# Mutating a minibinder against a bacterial carrier domain-containing protein

The starting design is a 64-residue minibinder that lays its second and third helices against a bacterial carrier domain-containing protein.

Target: MRYAAMPPDFLKEETAMNDATIELESALEDKLRAFLVRLLKLDEDQPLPADADLIQQIGLDSIEAFDAIATLHELLDAVIPENFNPKVVNSIRTLARYVLDAFGDEAARRFVALDLETVTAFDAEEDL

Starting binder: RSFIEVLEEIAKQFPKEFQEEAYRMIRFFRELAKEMGEEESEEIEKLFAKLFIKYLKKLIRRKK

In silico complex, binder last:
Amino acid sequence: MRYAAMPPDFLKEETAMNDATIELESALEDKLRAFLVRLLKLDEDQPLPADADLIQQIGLDSIEAFDAIATLHELLDAVIPENFNPKVVNSIRTLARYVLDAFGDEAARRFVALDLETVTAFDAEEDL
Amino acid sequence: RSFIEVLEEIAKQFPKEFQEEAYRMIRFFRELAKEMGEEESEEIEKLFAKLFIKYLKKLIRRKK
């Protein structure tokens, strides 16, 4: 019986993908939290769980949501797609899932590595 | 002369590639306001106009 069992690299591939995806999603959630804190001038001490509804937790409004989505796409060097689902802004978790689904792991890793120093809050005072 | 009509008129003055993005921004904002149950207000419209112009300028700089 020369035909051996399936090569072990098949099993290694699946395990590595699942572990790497879980770690990346968690890092992306942490980065998106920091992104929102900086963009929206949130209290750094305020708890912001990844599954919390942003409208209820921080009073997210349409201006803040638009600014967040447009800035996110700018940082990813992309444009807002035609059929963008506004429910993506419901939580940090839905934002993280969107980034992974729409842009893939490589772009998400680049976003996690970004220096958020370039993120500035929208403020009418900056026009003065 | 609604505020949205003004933004749409501005968008029509750009090439199709910028124009489509500008229309997507306007539609997206309307859907966000609906999703969040917001009432129409002049203040929100003025703030969105500033954001819209900011990101439209960035779009133009990226595309050259």

The binder's M25, F28, F29, L32, F48 and L51 gather around target F66. Nearby, binder Y55, K58 and R62 face an acidic stretch formed by target D67, E74 and D77.

All structures and binding outcomes here are predictions, with no experimental measurements behind them. Each mutant of the binder is compared with the parent sequence, the best design so far.

1. What does R24→H/E31→N/F48→Y do to binding? Predicted affinity is far lower. The original residues touch target E82, P86 and F66, respectively, but the mutant cannot be placed reliably. An added hydroxyl beside F66 may be unwelcome, though the three effects cannot be separated.

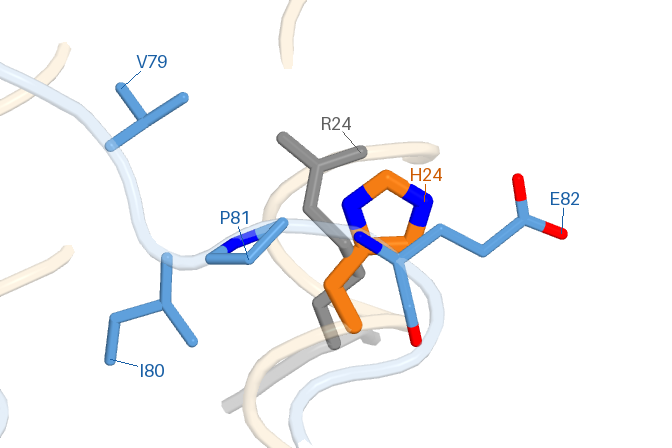
R24→H beside target V79, I80, P81 and E82, with the old side chain gray, the new one orange and target residues blue. Only one of the repeated predictions is pictured each time, with dashes for its possible hydrogen bonds; some don't hold up in repeat predictions, and the text doesn't count them.

2. How does R24→N fare alone? The mutant is predicted to bind far better and becomes the parent sequence. Arginine rests against target E82; asparagine keeps that contact, adds P81 and hydrogen-bonds to the I80 backbone. A short amide seems well matched to this target loop.

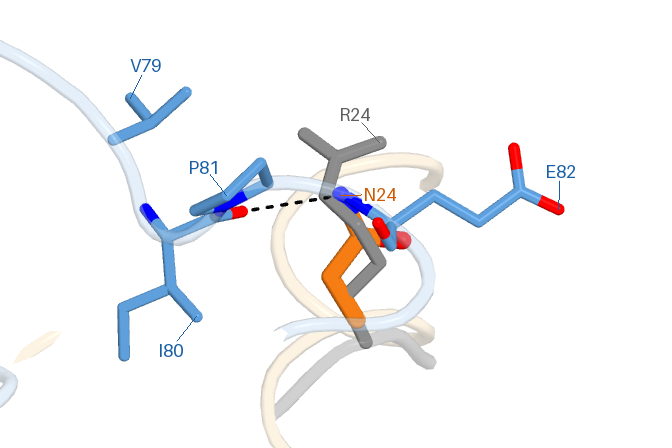
R24→N beside target V79, I80, P81 and E82.

3. What follows from K46→R/L47→K/Y55→K in helix 3? The modelled interface improves, and all three mutations are carried forward. R46 gains a salt bridge to target E125, while K47 keeps target I63 and adds A124. Y55 hydrogen-bonds to target D67 and T71; lysine retains the T71 bond and forms salt bridges with D67 and E74. Added positive charge plausibly suits this acidic surface.

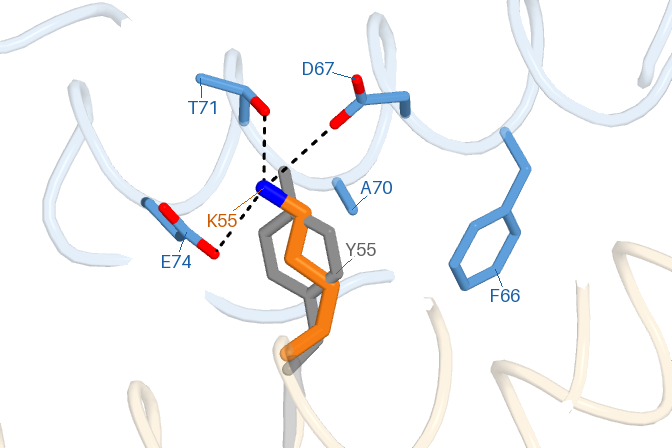
Y55→K with target D67, A70, T71 and E74.

4. Does F28→L/E31→S/K58→R shift the prediction? Predicted affinity is about the same, so the parent sequence stays. Like phenylalanine, L28 lies against target F66, I69 and F84, though it trades P86 for I80. S31 still meets target P86, and R58 preserves the salt bridge to target E74. The replacements appear to do much the same jobs.

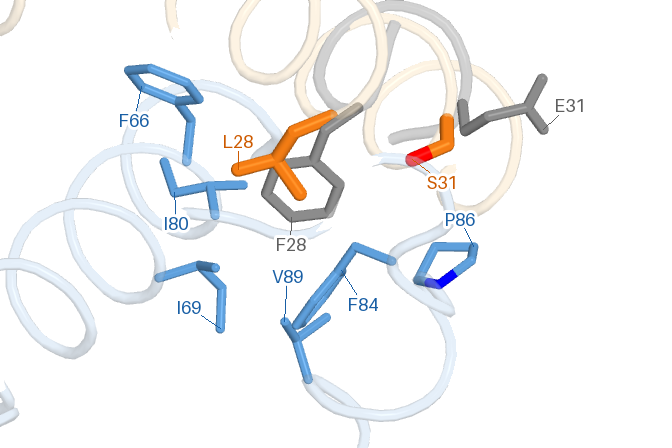
F28→L/E31→S among target F66, I69, I80, F84 and P86.

5. What comes of F29→V/E31→D/E35→Q in helix 2? By the model, this mutant is less likely to bind. V29 touches target F66 instead of S62 and I63, while D31 stays against target P86. Q35 exchanges a salt bridge with target K87 for hydrogen bonds to N90 and the P86 and K87 backbone. These may not repay the loss of the large ring.

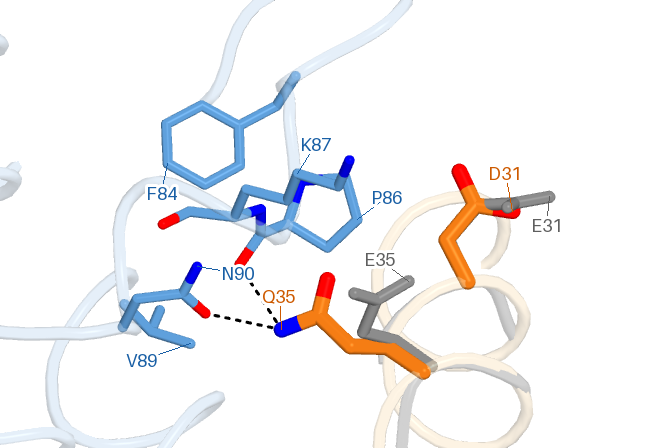
E31→D/E35→Q near target P86, K87 and N90.

6. What about E35→G by itself? Predicted binding is essentially unchanged, and the mutation is not kept. Glycine gives up the salt bridge to target K87, suggesting that this pair contributes little and that its loss does not explain mutant 5.

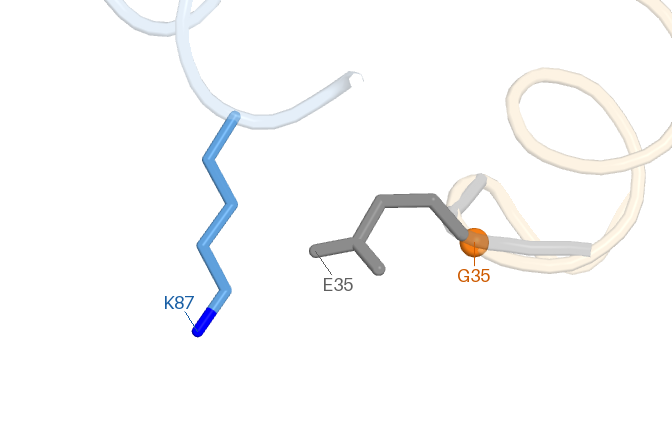
E35→G opposite target K87.

7. How does the design respond to N24→S/R27→H/R62→N? The modelled interface deteriorates. S24 loses the hydrogen bond to target I80, and N62 loses both the salt bridge to target D77 and the bond to the A78 backbone. Binder position 27 only grazes the target either way. Shorter side chains at 24 and 62 probably fail to reach their partners.

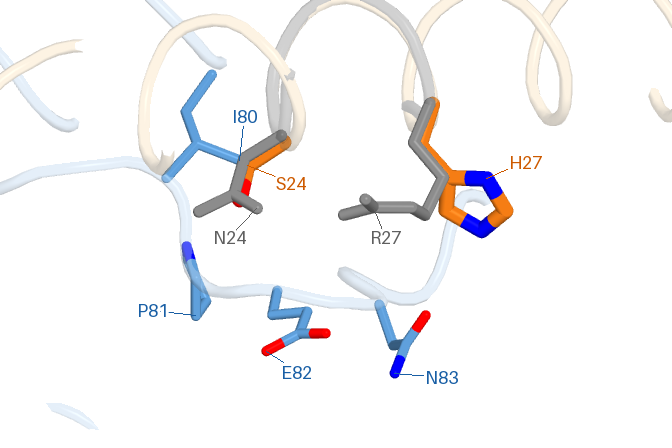
N24→S/R27→H along target I80, P81, E82 and N83.

8. What is the effect of K55→H? The mutant is predicted to bind about equally well, and lysine stays. Histidine replaces the salt bridges to target D67 and E74 with a hydrogen bond to D67 and packing against F66, A70 and T71. Those contacts apparently substitute for a full positive charge.

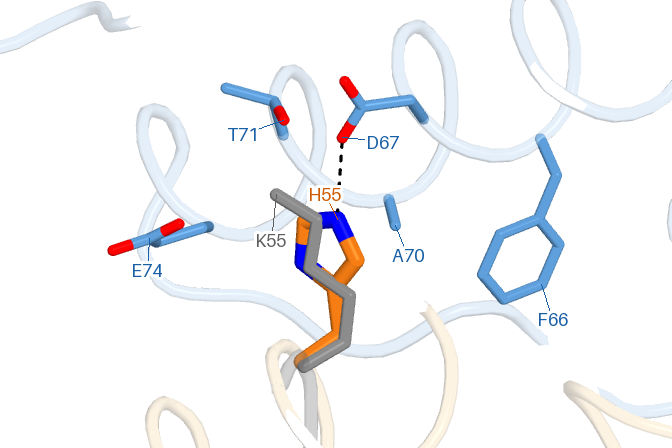
K55→H with target F66, D67, A70, T71 and E74.

9. Where does F29→K/L51→F/R62→E lead? Predicted affinity is much lower. K29 hydrogen-bonds to target S62 but leaves I63 and brings a charge against F66. F51 keeps leucine's partners and adds target I63, while E62 loses target D77 and A78. Charge in the hydrophobic patch and an acid near target D77 are both plausible costs.

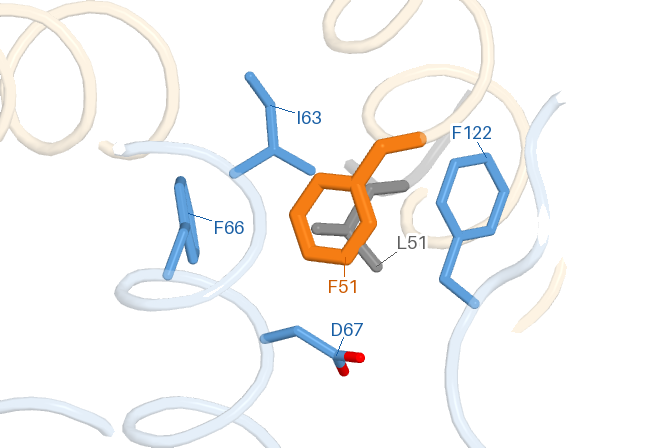
L51→F among target I63, F66, D67 and F122.

10. How does E38→K/K47→F/K55→N compare with the parent sequence? It is far less likely to bind, by the model, which finds no dependable arrangement for the pair. In the parent, loop residue E38 hydrogen-bonds to the side chain and backbone of target S62, K47 touches target I63 and A124, and K55 pairs with target acids. Lysine cannot accept hydrogen bonds as glutamate does, which may contribute.

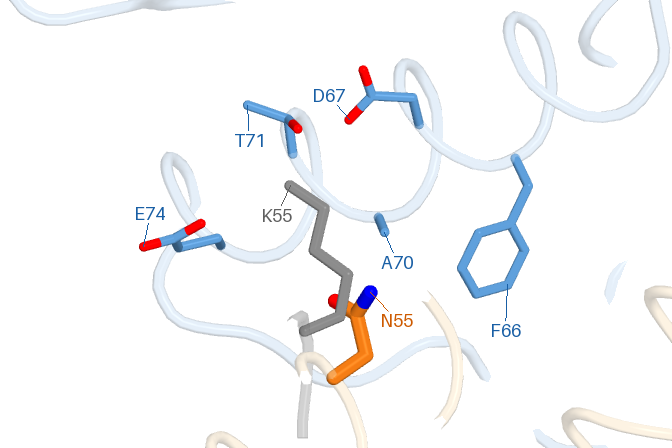
K55→N near target D67, A70, T71 and E74.

11. What happens with L51→W/K55→Y/R62→Y? The mutant is predicted to bind far worse, and its placement is uncertain. Tryptophan may be too bulky for leucine's site against target F66, D67 and F122. The tyrosines also remove the charges that pair with target D67, E74 and D77.

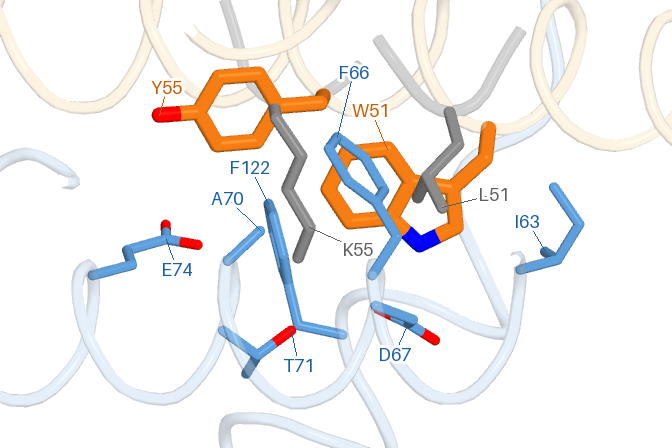
L51→W/K55→Y facing target F66, D67, E74 and F122.

12. What does R46→P/K50→R/L51→N bring? Modelled affinity falls steeply, leaving no trustworthy complex to inspect. In the parent sequence, R46 pairs with target E125, and K50 and L51 both touch target F122. Proline could disrupt helix 3, while asparagine would put a polar group where leucine covers target F66.

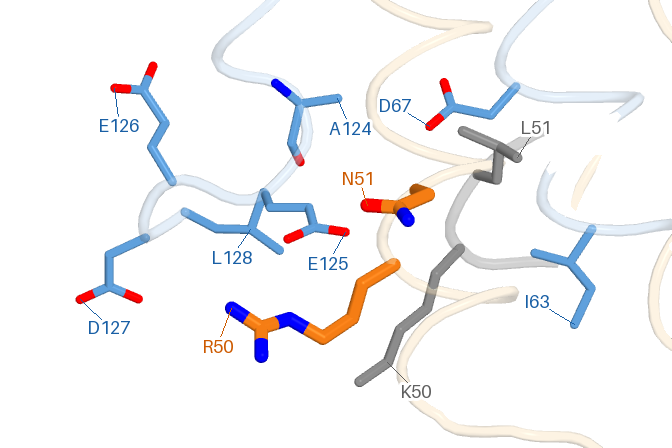
K50→R/L51→N near target I63, D67, A124 and D127.

13. How does E21→D/F28→W/K55→Y turn out? The modelled interface deteriorates sharply. D21 only brushes target V79, where glutamate sits closely, and Y55 retains just target A70. W28 meets target I80 and F84 but leaves F66, I69 and P86. Binder N24 also loses its backbone partner, so the larger ring may be displacing helix 2.

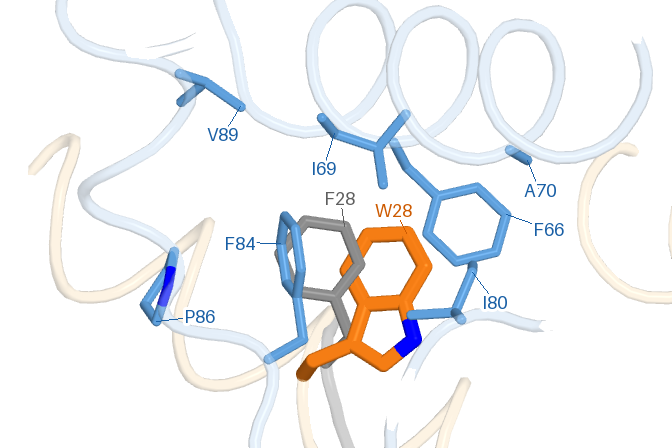
F28→W among target F66, I69, I80, F84 and P86.

14. What results from R27→L/R46→L/K50→A? Predicted affinity holds roughly level, and the parent sequence is retained. None of the new side chains keeps a steady hold on the target, so the light touch on target E82 and the contacts with F122, A124 and E125 disappear. The target's tail therefore seems to contribute little.

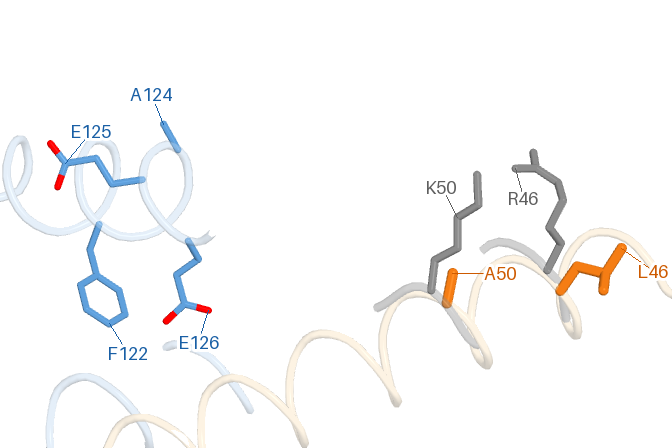
R46→L/K50→A beside target F122, A124, E125 and E126.

15. How does the model judge E31→F/F48→E/L59→I? Binding is much less likely, by the model, and no convincing bound position emerges. The original residues meet target P86, F66 and V79, respectively. A carboxylate facing the F66 ring is a likely problem, although it is not tested alone.

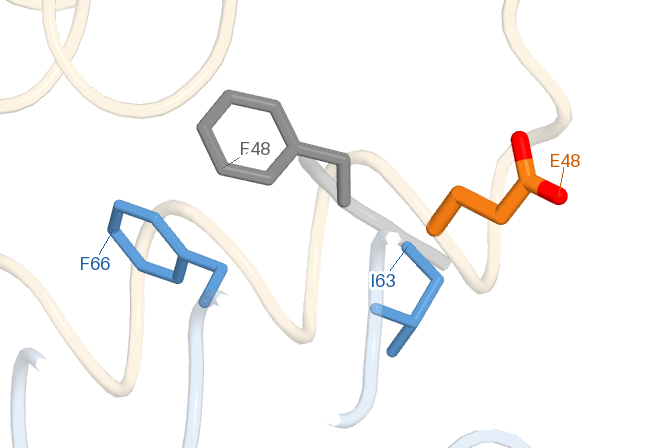
F48→E near target I63 and F66, with the mutant laid onto the parent's pose.

16. What does F28→Y/F48→T/R62→Q change? Predicted affinity is far lower, and the new contacts cannot be read with confidence. Both binder phenylalanines lie against target F66, so adding a hydroxyl to one and replacing the other with a small polar residue may spoil that packing. Glutamine also lacks the charge that pairs with target D77.

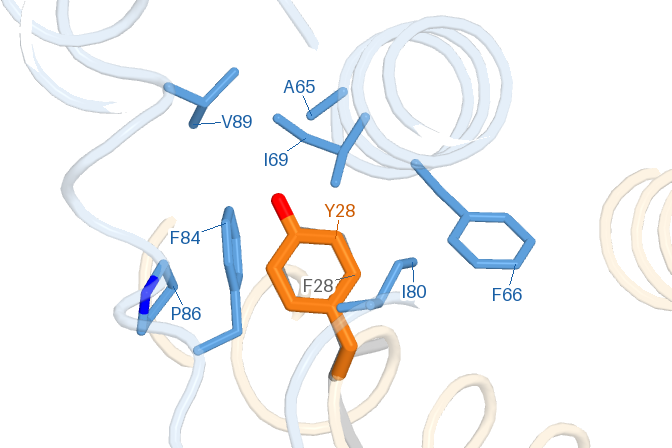
F28→Y among target F66, I69, I80, F84 and P86.

17. How does E31→S/K54→L/K58→R fare? It is predicted to bind better and becomes the parent sequence. S31 sits more lightly on target P86, L54 skims target F122 just as lysine does, and R58 keeps the salt bridge to target E74. These contacts do not explain the gain. Closer packing elsewhere might, since F28 adds target I80 and L32 adds target P86 and V89. Mutant 4 shares two of the mutations but also alters F28, so K54→L cannot take sole credit.

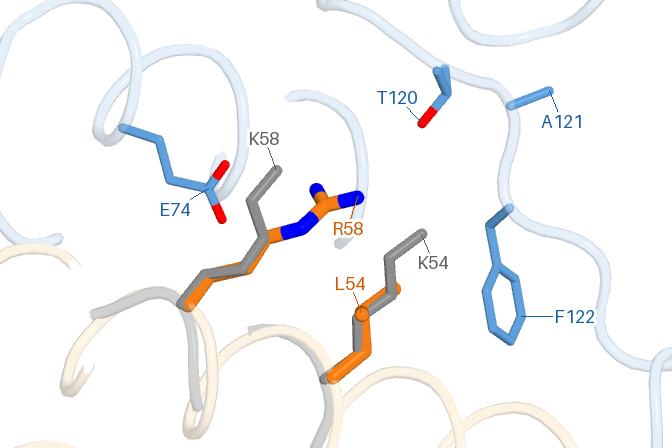
K54→L/K58→R near target E74, T120, A121 and F122.

The best design overall is mutant 17, which carries R24→N/E31→S/K46→R/L47→K/K54→L/Y55→K/K58→R and is predicted to bind far better than the starting design.

Final binder: RSFIEVLEEIAKQFPKEFQEEAYNMIRFFRSLAKEMGEEESEEIERKFAKLFILKLKRLIRRKK

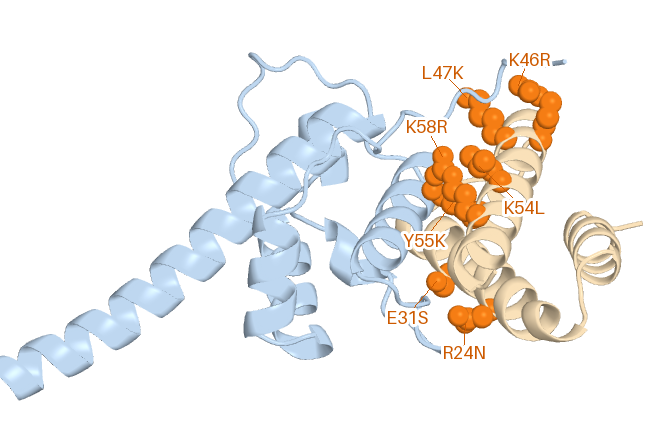
The final complex, with the target pale blue, the binder pale orange and side chains that differ from the start as orange spheres.

The predictions favor a hydrophobic binder face over target F66 and its neighbors, built from M25, F28, F29, L32, M36, F48 and L51, with leucine apparently tolerated at 28. Around it they favor hydrogen bonds to the target's backbone: most clearly from N24 to target I80, and probably from E38 to target S62 and R62 to target A78. Facing the acidic stretch, they support lysine or histidine at binder position 55, a basic residue at 58 and arginine at 62.

The contacts of binder positions 35, 46 and 50 appear dispensable. The changes to avoid are polar or charged groups in the hydrophobic face, tryptophan at 28 or 51, and the loss of F29 or R62, although each of these warnings is inferred from mutants carrying several mutations.